Side-chain requirements of a minibinder for a Cytobacillus methyltransferase family protein

The site on this Cytobacillus methyltransferase family protein posed a mixed chemical problem. Its helices and strands presented aliphatic and aromatic side chains alongside polar backbone groups, and a helical binder had to cover the former without stranding the latter away from water or a hydrogen-bond partner. All structures and binding effects described here were computed, not measured.

Target sequence: MQRGNDTINGWTIDLLKIEENDVLLEVGISNGSTLNRIVNNTRVGKIWGLDLSNEMIKEAKKKNKKYIEDGFVELHKGNIISLPYTDSVFDKVLSVHTLYFWTDINQGFSEIHRVLKPGGKLFLSITINHKWKKCEGQKALIYYTQTR

Starting binder sequence: NDEALEEVVEAAIELLEDLIEEAQSLAESESEEDNKRNLKLLPSAVLLAQLIDALENGDDNAEEIFEKISKSMDPDKVEKLEKAFKKYMKSKQ

Predicted starting complex, target first:
Amino acid sequence: MQRGNDTINGWTIDLLKIEENDVLLEVGISNGSTLNRIVNNTRVGKIWGLDLSNEMIKEAKKKNKKYIEDGFVELHKGNIISLPYTDSVFDKVLSVHTLYFWTDINQGFSEIHRVLKPGGKLFLSITINHKWKKCEGQKALIYYTQTR
Amino acid sequence: NDEALEEVVEAAIELLEDLIEEAQSLAESESEEDNKRNLKLLPSAVLLAQLIDALENGDDNAEEIFEKISKSMDPDKVEKLEKAFKKYMKSKQ
């Protein structure tokens, strides 16, 4: 999301209710700022990051170099419509960047459903930016809990 | 024209907020039927976010996005947005 800050705020992080040792996926990491903030402010076990852009992956690797070396962060180039992960890997999937859904929204959600564990949750952050609300962009967190 | 734009954007934001509240409520449910309904709401929420962005930027694809919303959602839920959107389209020619 180029219009808003792709960094998740503290209040939204609290809504994720990240448990110690959770395995997370962030789809559309851009420069890795949200992913970096999560590992700095939670006890997440591991977070995977995905972006279509090699340039963004390079920037995200620089920002998260220590966490990658320590095994808390792993980044891949990839597309949401064909995630490079096996079934039922993640406790939580987060997307703060809606551009990945513009061309094949349903296939993207199908892949997220595939990689989520039973009981796993999707968190979709949508930024609403309107003139009358310009004093702050509103981020709405939508979540889904996968059933067995 | 600015008034018509503001009205359609406000209607779209209101509907999106309603969908978000419904999706969050359904996500708290233990029912598989509610979980299926929750999952079906997500594409509509994304489409509404895309419509709001297109309207605020003056993008030519706003009508195409609105048509997708109309096909995917209950007509009763989109009635206010549809009325505002038609008024907006008339105002811009």

Each design was made from, and compared with, the best binder so far, termed the parent. All edits were to the binder, whose 93 residues end before every target position discussed except R3.

1. The binder bearing Q24N+N38A+Q50R was predicted to hold the target about as well as the parent. In helix 1, N24 kept the hydrogen bond to the target's L141 backbone but lost contact with Y143. In helix 2, A38 left target Y144, while R50 gained bonds to the L99 and W102 backbones. Gains and losses may have cancelled, and the parent stood.

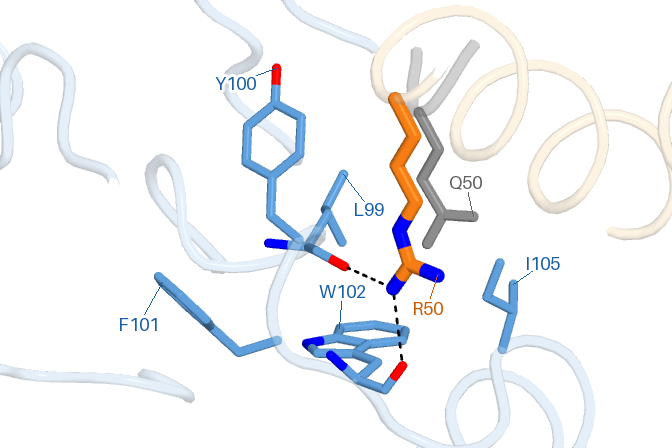
Q50R near target L99, Y100, W102 and I105, with the old side chain gray, the new one orange and target residues blue. Only one of the repeated predictions is pictured each time, with dashes for its possible hydrogen bonds; the discussion ignores those that don't recur across predictions.

2. After E28A, the binder was expected to bind much as before. This helix 1 glutamate had only grazed target Y143, and alanine made no lasting contact, suggesting a peripheral position. The edit was not kept.

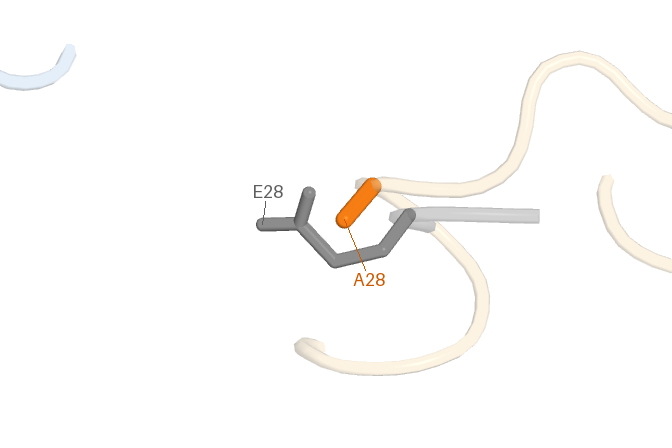
E28A, with the old binder laid onto the new pose and no target residue near enough to draw.

3. Modelling indicated that E17D left the interface essentially intact. Neither acid at this helix 1 position engaged the target steadily. The salt bridge from binder D53 to target R3 disappeared at no evident cost, and the parent was unchanged.

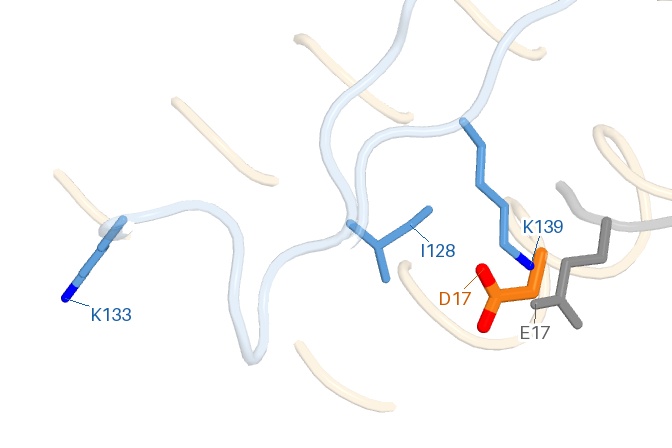
E17D with target I128, K133 and K139.

4. For the Q24R+L42R+A45I variant, predicted binding strength persisted. R24 preserved the bond to the target's L141 backbone and, like I45 in helix 2, packed against I142. R42 still met target F109 and added Y144, presumably through its aliphatic stem. These contacts brought no net gain, and the edits were dropped.

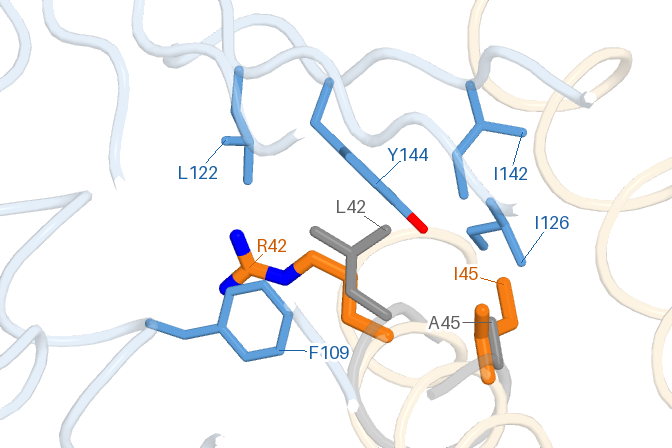
L42R and A45I with target F109, I142 and Y144.

5. The binder bearing L42F was predicted to adhere better than the parent. Leucine had rested against target F109 alone, whereas phenylalanine also reached the strand residues L122, L124, L141, I142 and Y143. The flat, nonpolar ring appeared to fill a hydrophobic recess between helix and strands. This design became the parent.

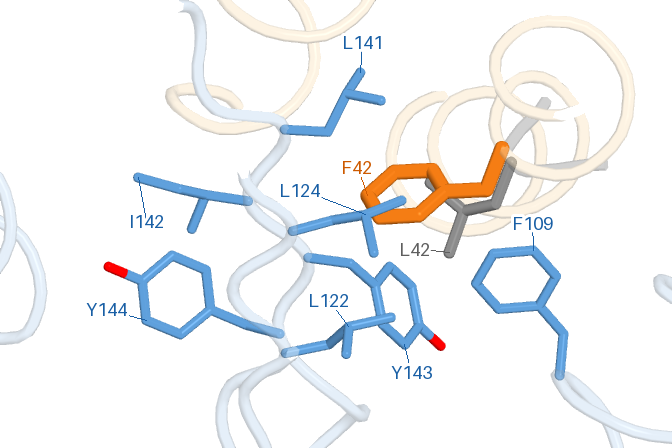
L42F with target F109, L122, L124 and L141 to Y144.

6. After V9G+N35V+F42V, the binder was predicted to bind more loosely. G9 in helix 1 scarcely reached target W132, against which valine had packed. V35 in helix 2 could not donate asparagine's hydrogen bond to the target's Y144 backbone, and V42 retained only F109 and Y143. Any of these losses could have contributed, and the parent was retained.

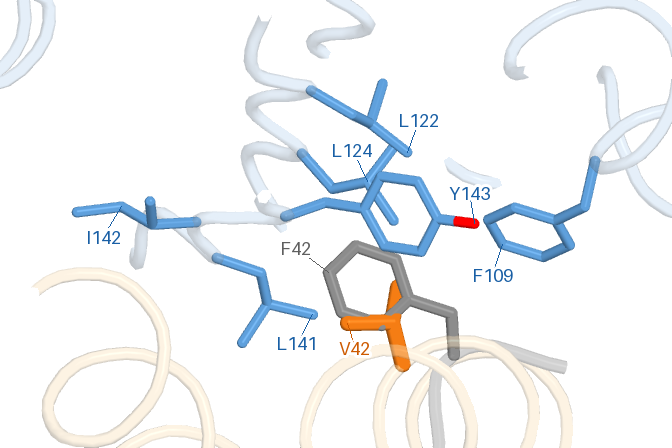
F42V with target F109, L122, L124, I142 and Y143.

7. The model indicated that F42W+P43F+N57E greatly weakened the interface. W42 bonded to the target's Y143 backbone but lost L122 and L141. Beside it, F43 added target N106 to proline's contacts, while position 57 remained off the interface. The binder shifted on the target, perhaps because the adjacent large rings crowded the site, and the design was discarded.

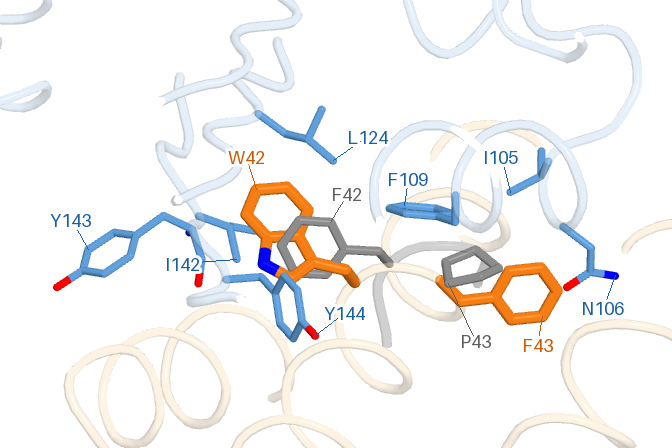
F42W and P43F with target I105, N106, F109, L124 and Y143.

8. For the F42V variant, predicted binding strength shrank sharply. Valine touched target F109, I142 and Y144 but no longer L122 or L124, suggesting that it was too short to fill the recess. The contacts did not explain why this edit cost more alone than in design 6. The parent kept F42.

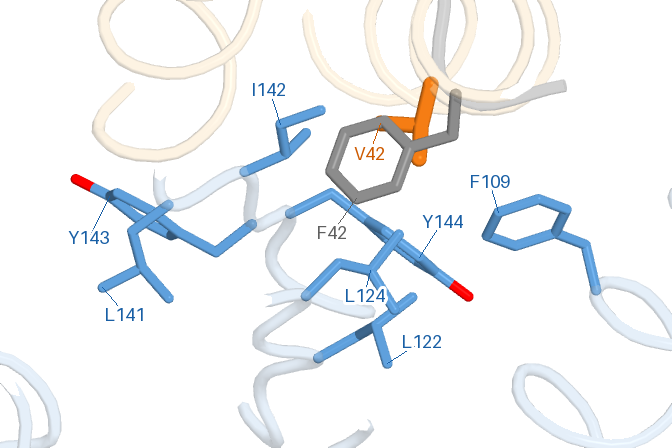
F42V with target F109, L122, L124 and L141 to Y144.

9. The binder bearing D53R was expected to hold about as well as the parent. Both side chains lay against target Y100 from helix 2, so the sign of the charge seemed to matter little here. The edit was not adopted.

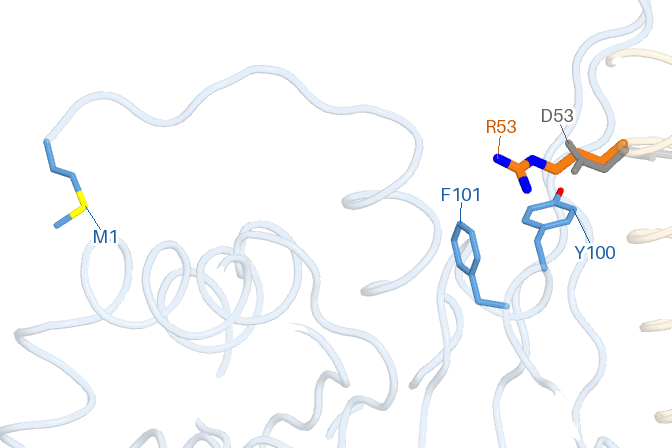
D53R with target M1, Y100 and F101.

10. After N38L+D53A, the binder was predicted to bind far more loosely. In this parent, the N38 amide in helix 2 bonded to the target's I142 backbone; leucine could not, and packed against Y144 instead. A53 still touched target Y100. The lost bond was the more plausible cause, although N38A had been tolerated in design 1, before F42 was present. Both edits were dropped.

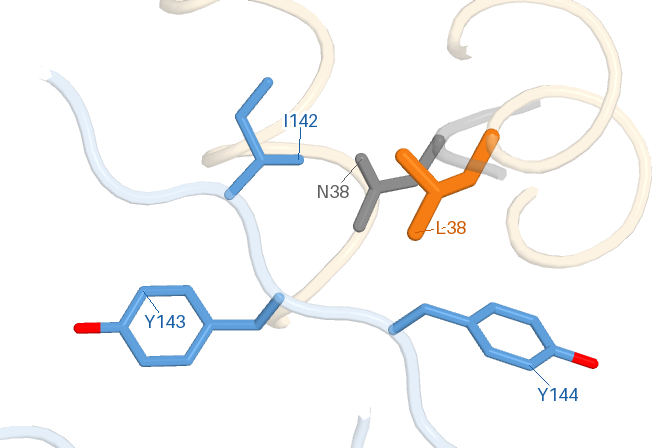
N38L with target I142, Y143 and Y144.

11. Modelling indicated that N35S+N38E+Q50M severely weakened the interface. S35 and E38 exchanged their bonds to the target's Y144 and I142 backbones for bonds to R148 and T145. M50 replaced glutamine's bond to the target's L99 backbone with packing against L99 and W102. The new contacts apparently did not compensate, though no single edit could be blamed, and the parent stood.

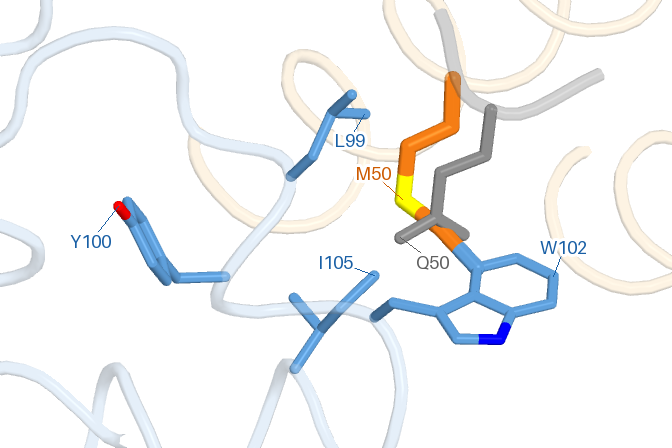
Q50M with target L99, Y100, W102 and I105.

12. For the E6G+E32A+F42W variant, computed binding strength fell steeply. G6 in helix 1 and A32 in helix 2 largely withdrew from target W132 and Q146, respectively. W42 lost target L122 and I142, and the backbone bond made by binder N38 disappeared. Tryptophan may again have fitted poorly, although glycine could also have destabilized helix 1. None was kept.

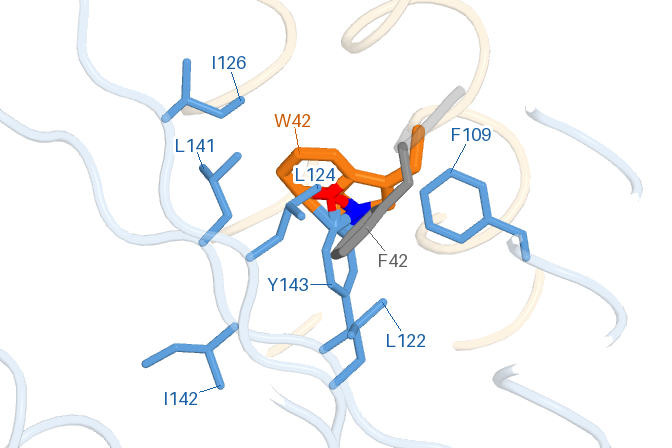
F42W with target F109, L122, L124, I142 and Y143.

13. The binder bearing N35I+Q50E was predicted to hold far less well than the parent. I35 gave up the bond to the target's Y144 backbone and touched T147 instead. E50 lost the bond to the L99 backbone and placed a charge against that nonpolar target residue, probably an unfavorable setting for a carboxylate. The binder moved on the target, and the edits were rejected.

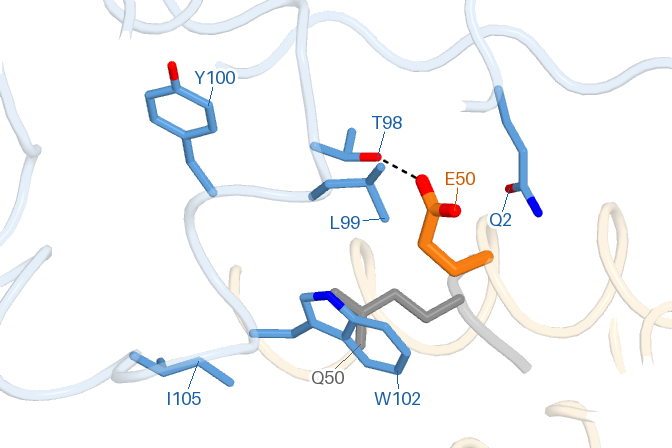
Q50E with target T98, L99, W102 and I105.

14. After N38F, the binder was expected to bind more loosely. The ring packed against target Y143, but the bond to the I142 backbone was lost, as were binder N35's bond to Y144 and F42's contact with I142. This isolated edit suggested that a small amide suited the strand better than added hydrophobic bulk. N38 was retained.

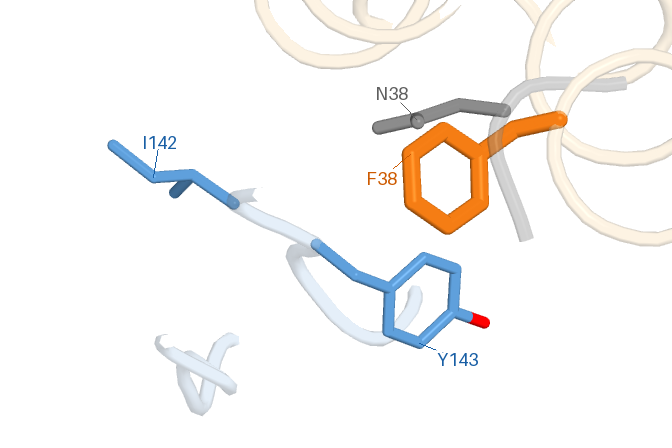
N38F with target I142 and Y143.

15. The model indicated that I13V+Q50L+E56N strengthened the interface. V13 in helix 1 preserved contact with target I128 and H130. L50 traded a backbone bond for packing against target T98, L99 and W102, a largely nonpolar patch suited to leucine. N56 in helix 2 bonded to the target's N129 backbone, where glutamate had leaned on K131 and W132. Credit could not be apportioned, and all three edits entered the new parent.

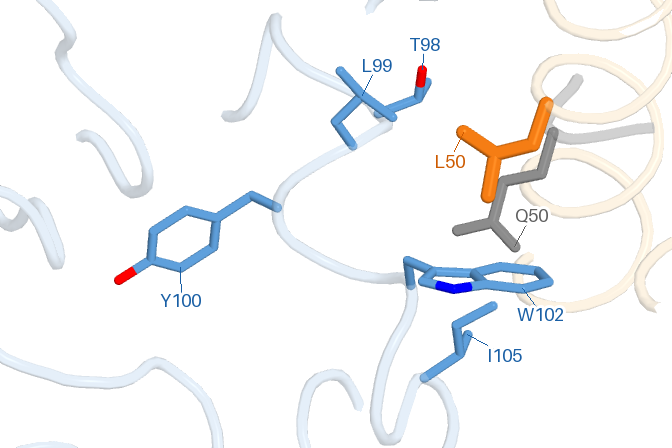
Q50L with target T98, L99, W102 and I105.

16. For the V9L+V13G variant, predicted binding strength dropped greatly. L9 still packed against target W132, but G13 lost both I128 and H130. Removing that side chain probably left a gap and made helix 1 more flexible, although V9L was not tested separately. The parent was kept.

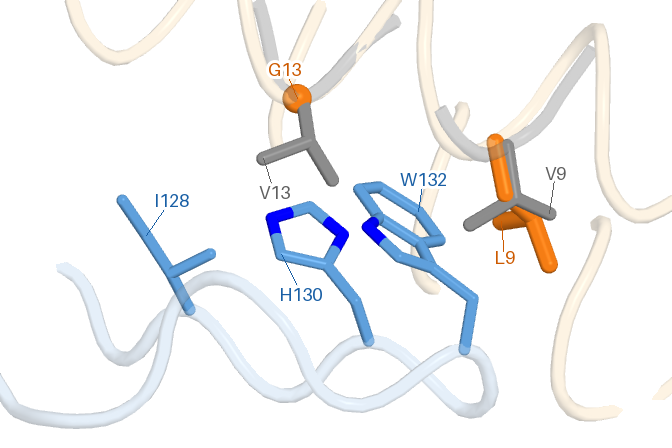
V9L and V13G with target I128, H130 and W132.

17. The binder bearing L5A+Q24N was predicted to adhere better than the parent. In helix 1, A5 still touched target W132, while the shorter N24 moved its hydrogen bond from the A140 backbone to that of L141 and packed against I142. Binder L16 and I20 gained target I126 and I142, respectively, suggesting better seating on the strands. Q24N had brought no net gain in design 1, so context or L5A may have mattered. Both edits were kept.

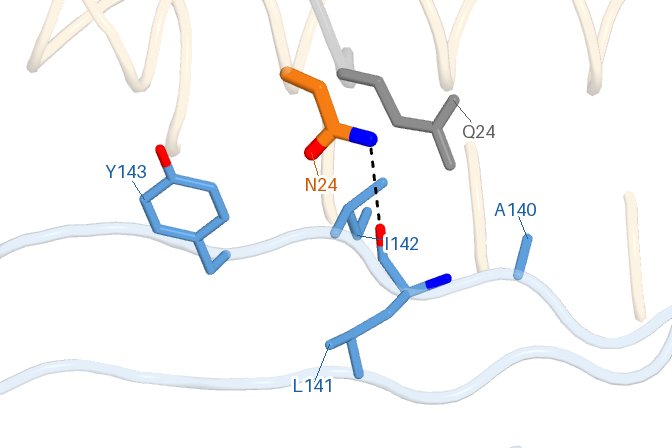
Q24N with target A140, L141, I142 and Y143.

Design 17 was the best overall. It carried L5A+I13V+Q24N+L42F+Q50L+E56N and was predicted to bind far better than the starting binder, with a confidently modelled interface.

Final binder sequence: NDEAAEEVVEAAVELLEDLIEEANSLAESESEEDNKRNLKLFPSAVLLALLIDALNNGDDNAEEIFEKISKSMDPDKVEKLEKAFKKYMKSKQ

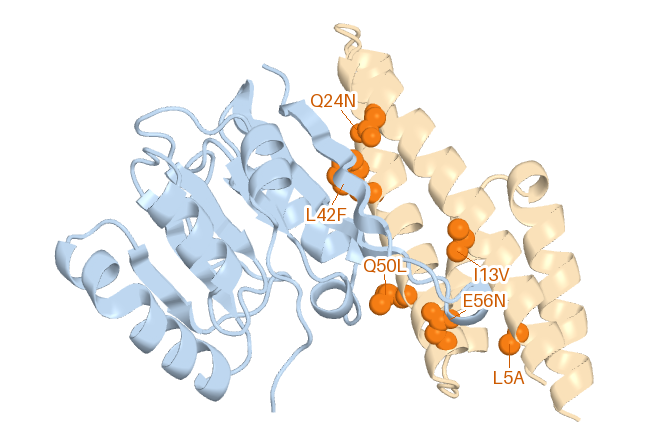
The final complex, with the target pale blue, the binder pale orange and side chains that differ from the start as orange spheres.

Taken together, the predictions favored a hydrophobic core flanked by short amides that bonded to the target's backbone. The clearest preference was for phenylalanine at binder position 42, against target F109, L122 and L124, with P43, V46 and L47 covering nearby I105. Binder positions 9, 13, 16 and 20 supplied aliphatic contacts along target W132, H130, I128 and I142. Asparagines at 24, 35 and 38 bonded to the target strand spanning L141 to T145. Leucine at 50, against target L99 and W102, and asparagine at 56, beside N129, were favored as part of a combination. Binder positions 17, 28 and 53 tolerated the changes tried.

The predictions argued against valine at 42 and phenylalanine at 38. With less certainty, because the edits came in groups, they also disfavored tryptophan at 42, glycine at contact positions in helix 1, glutamate at 50, and replacing either N35 or N38 once F42 was in place.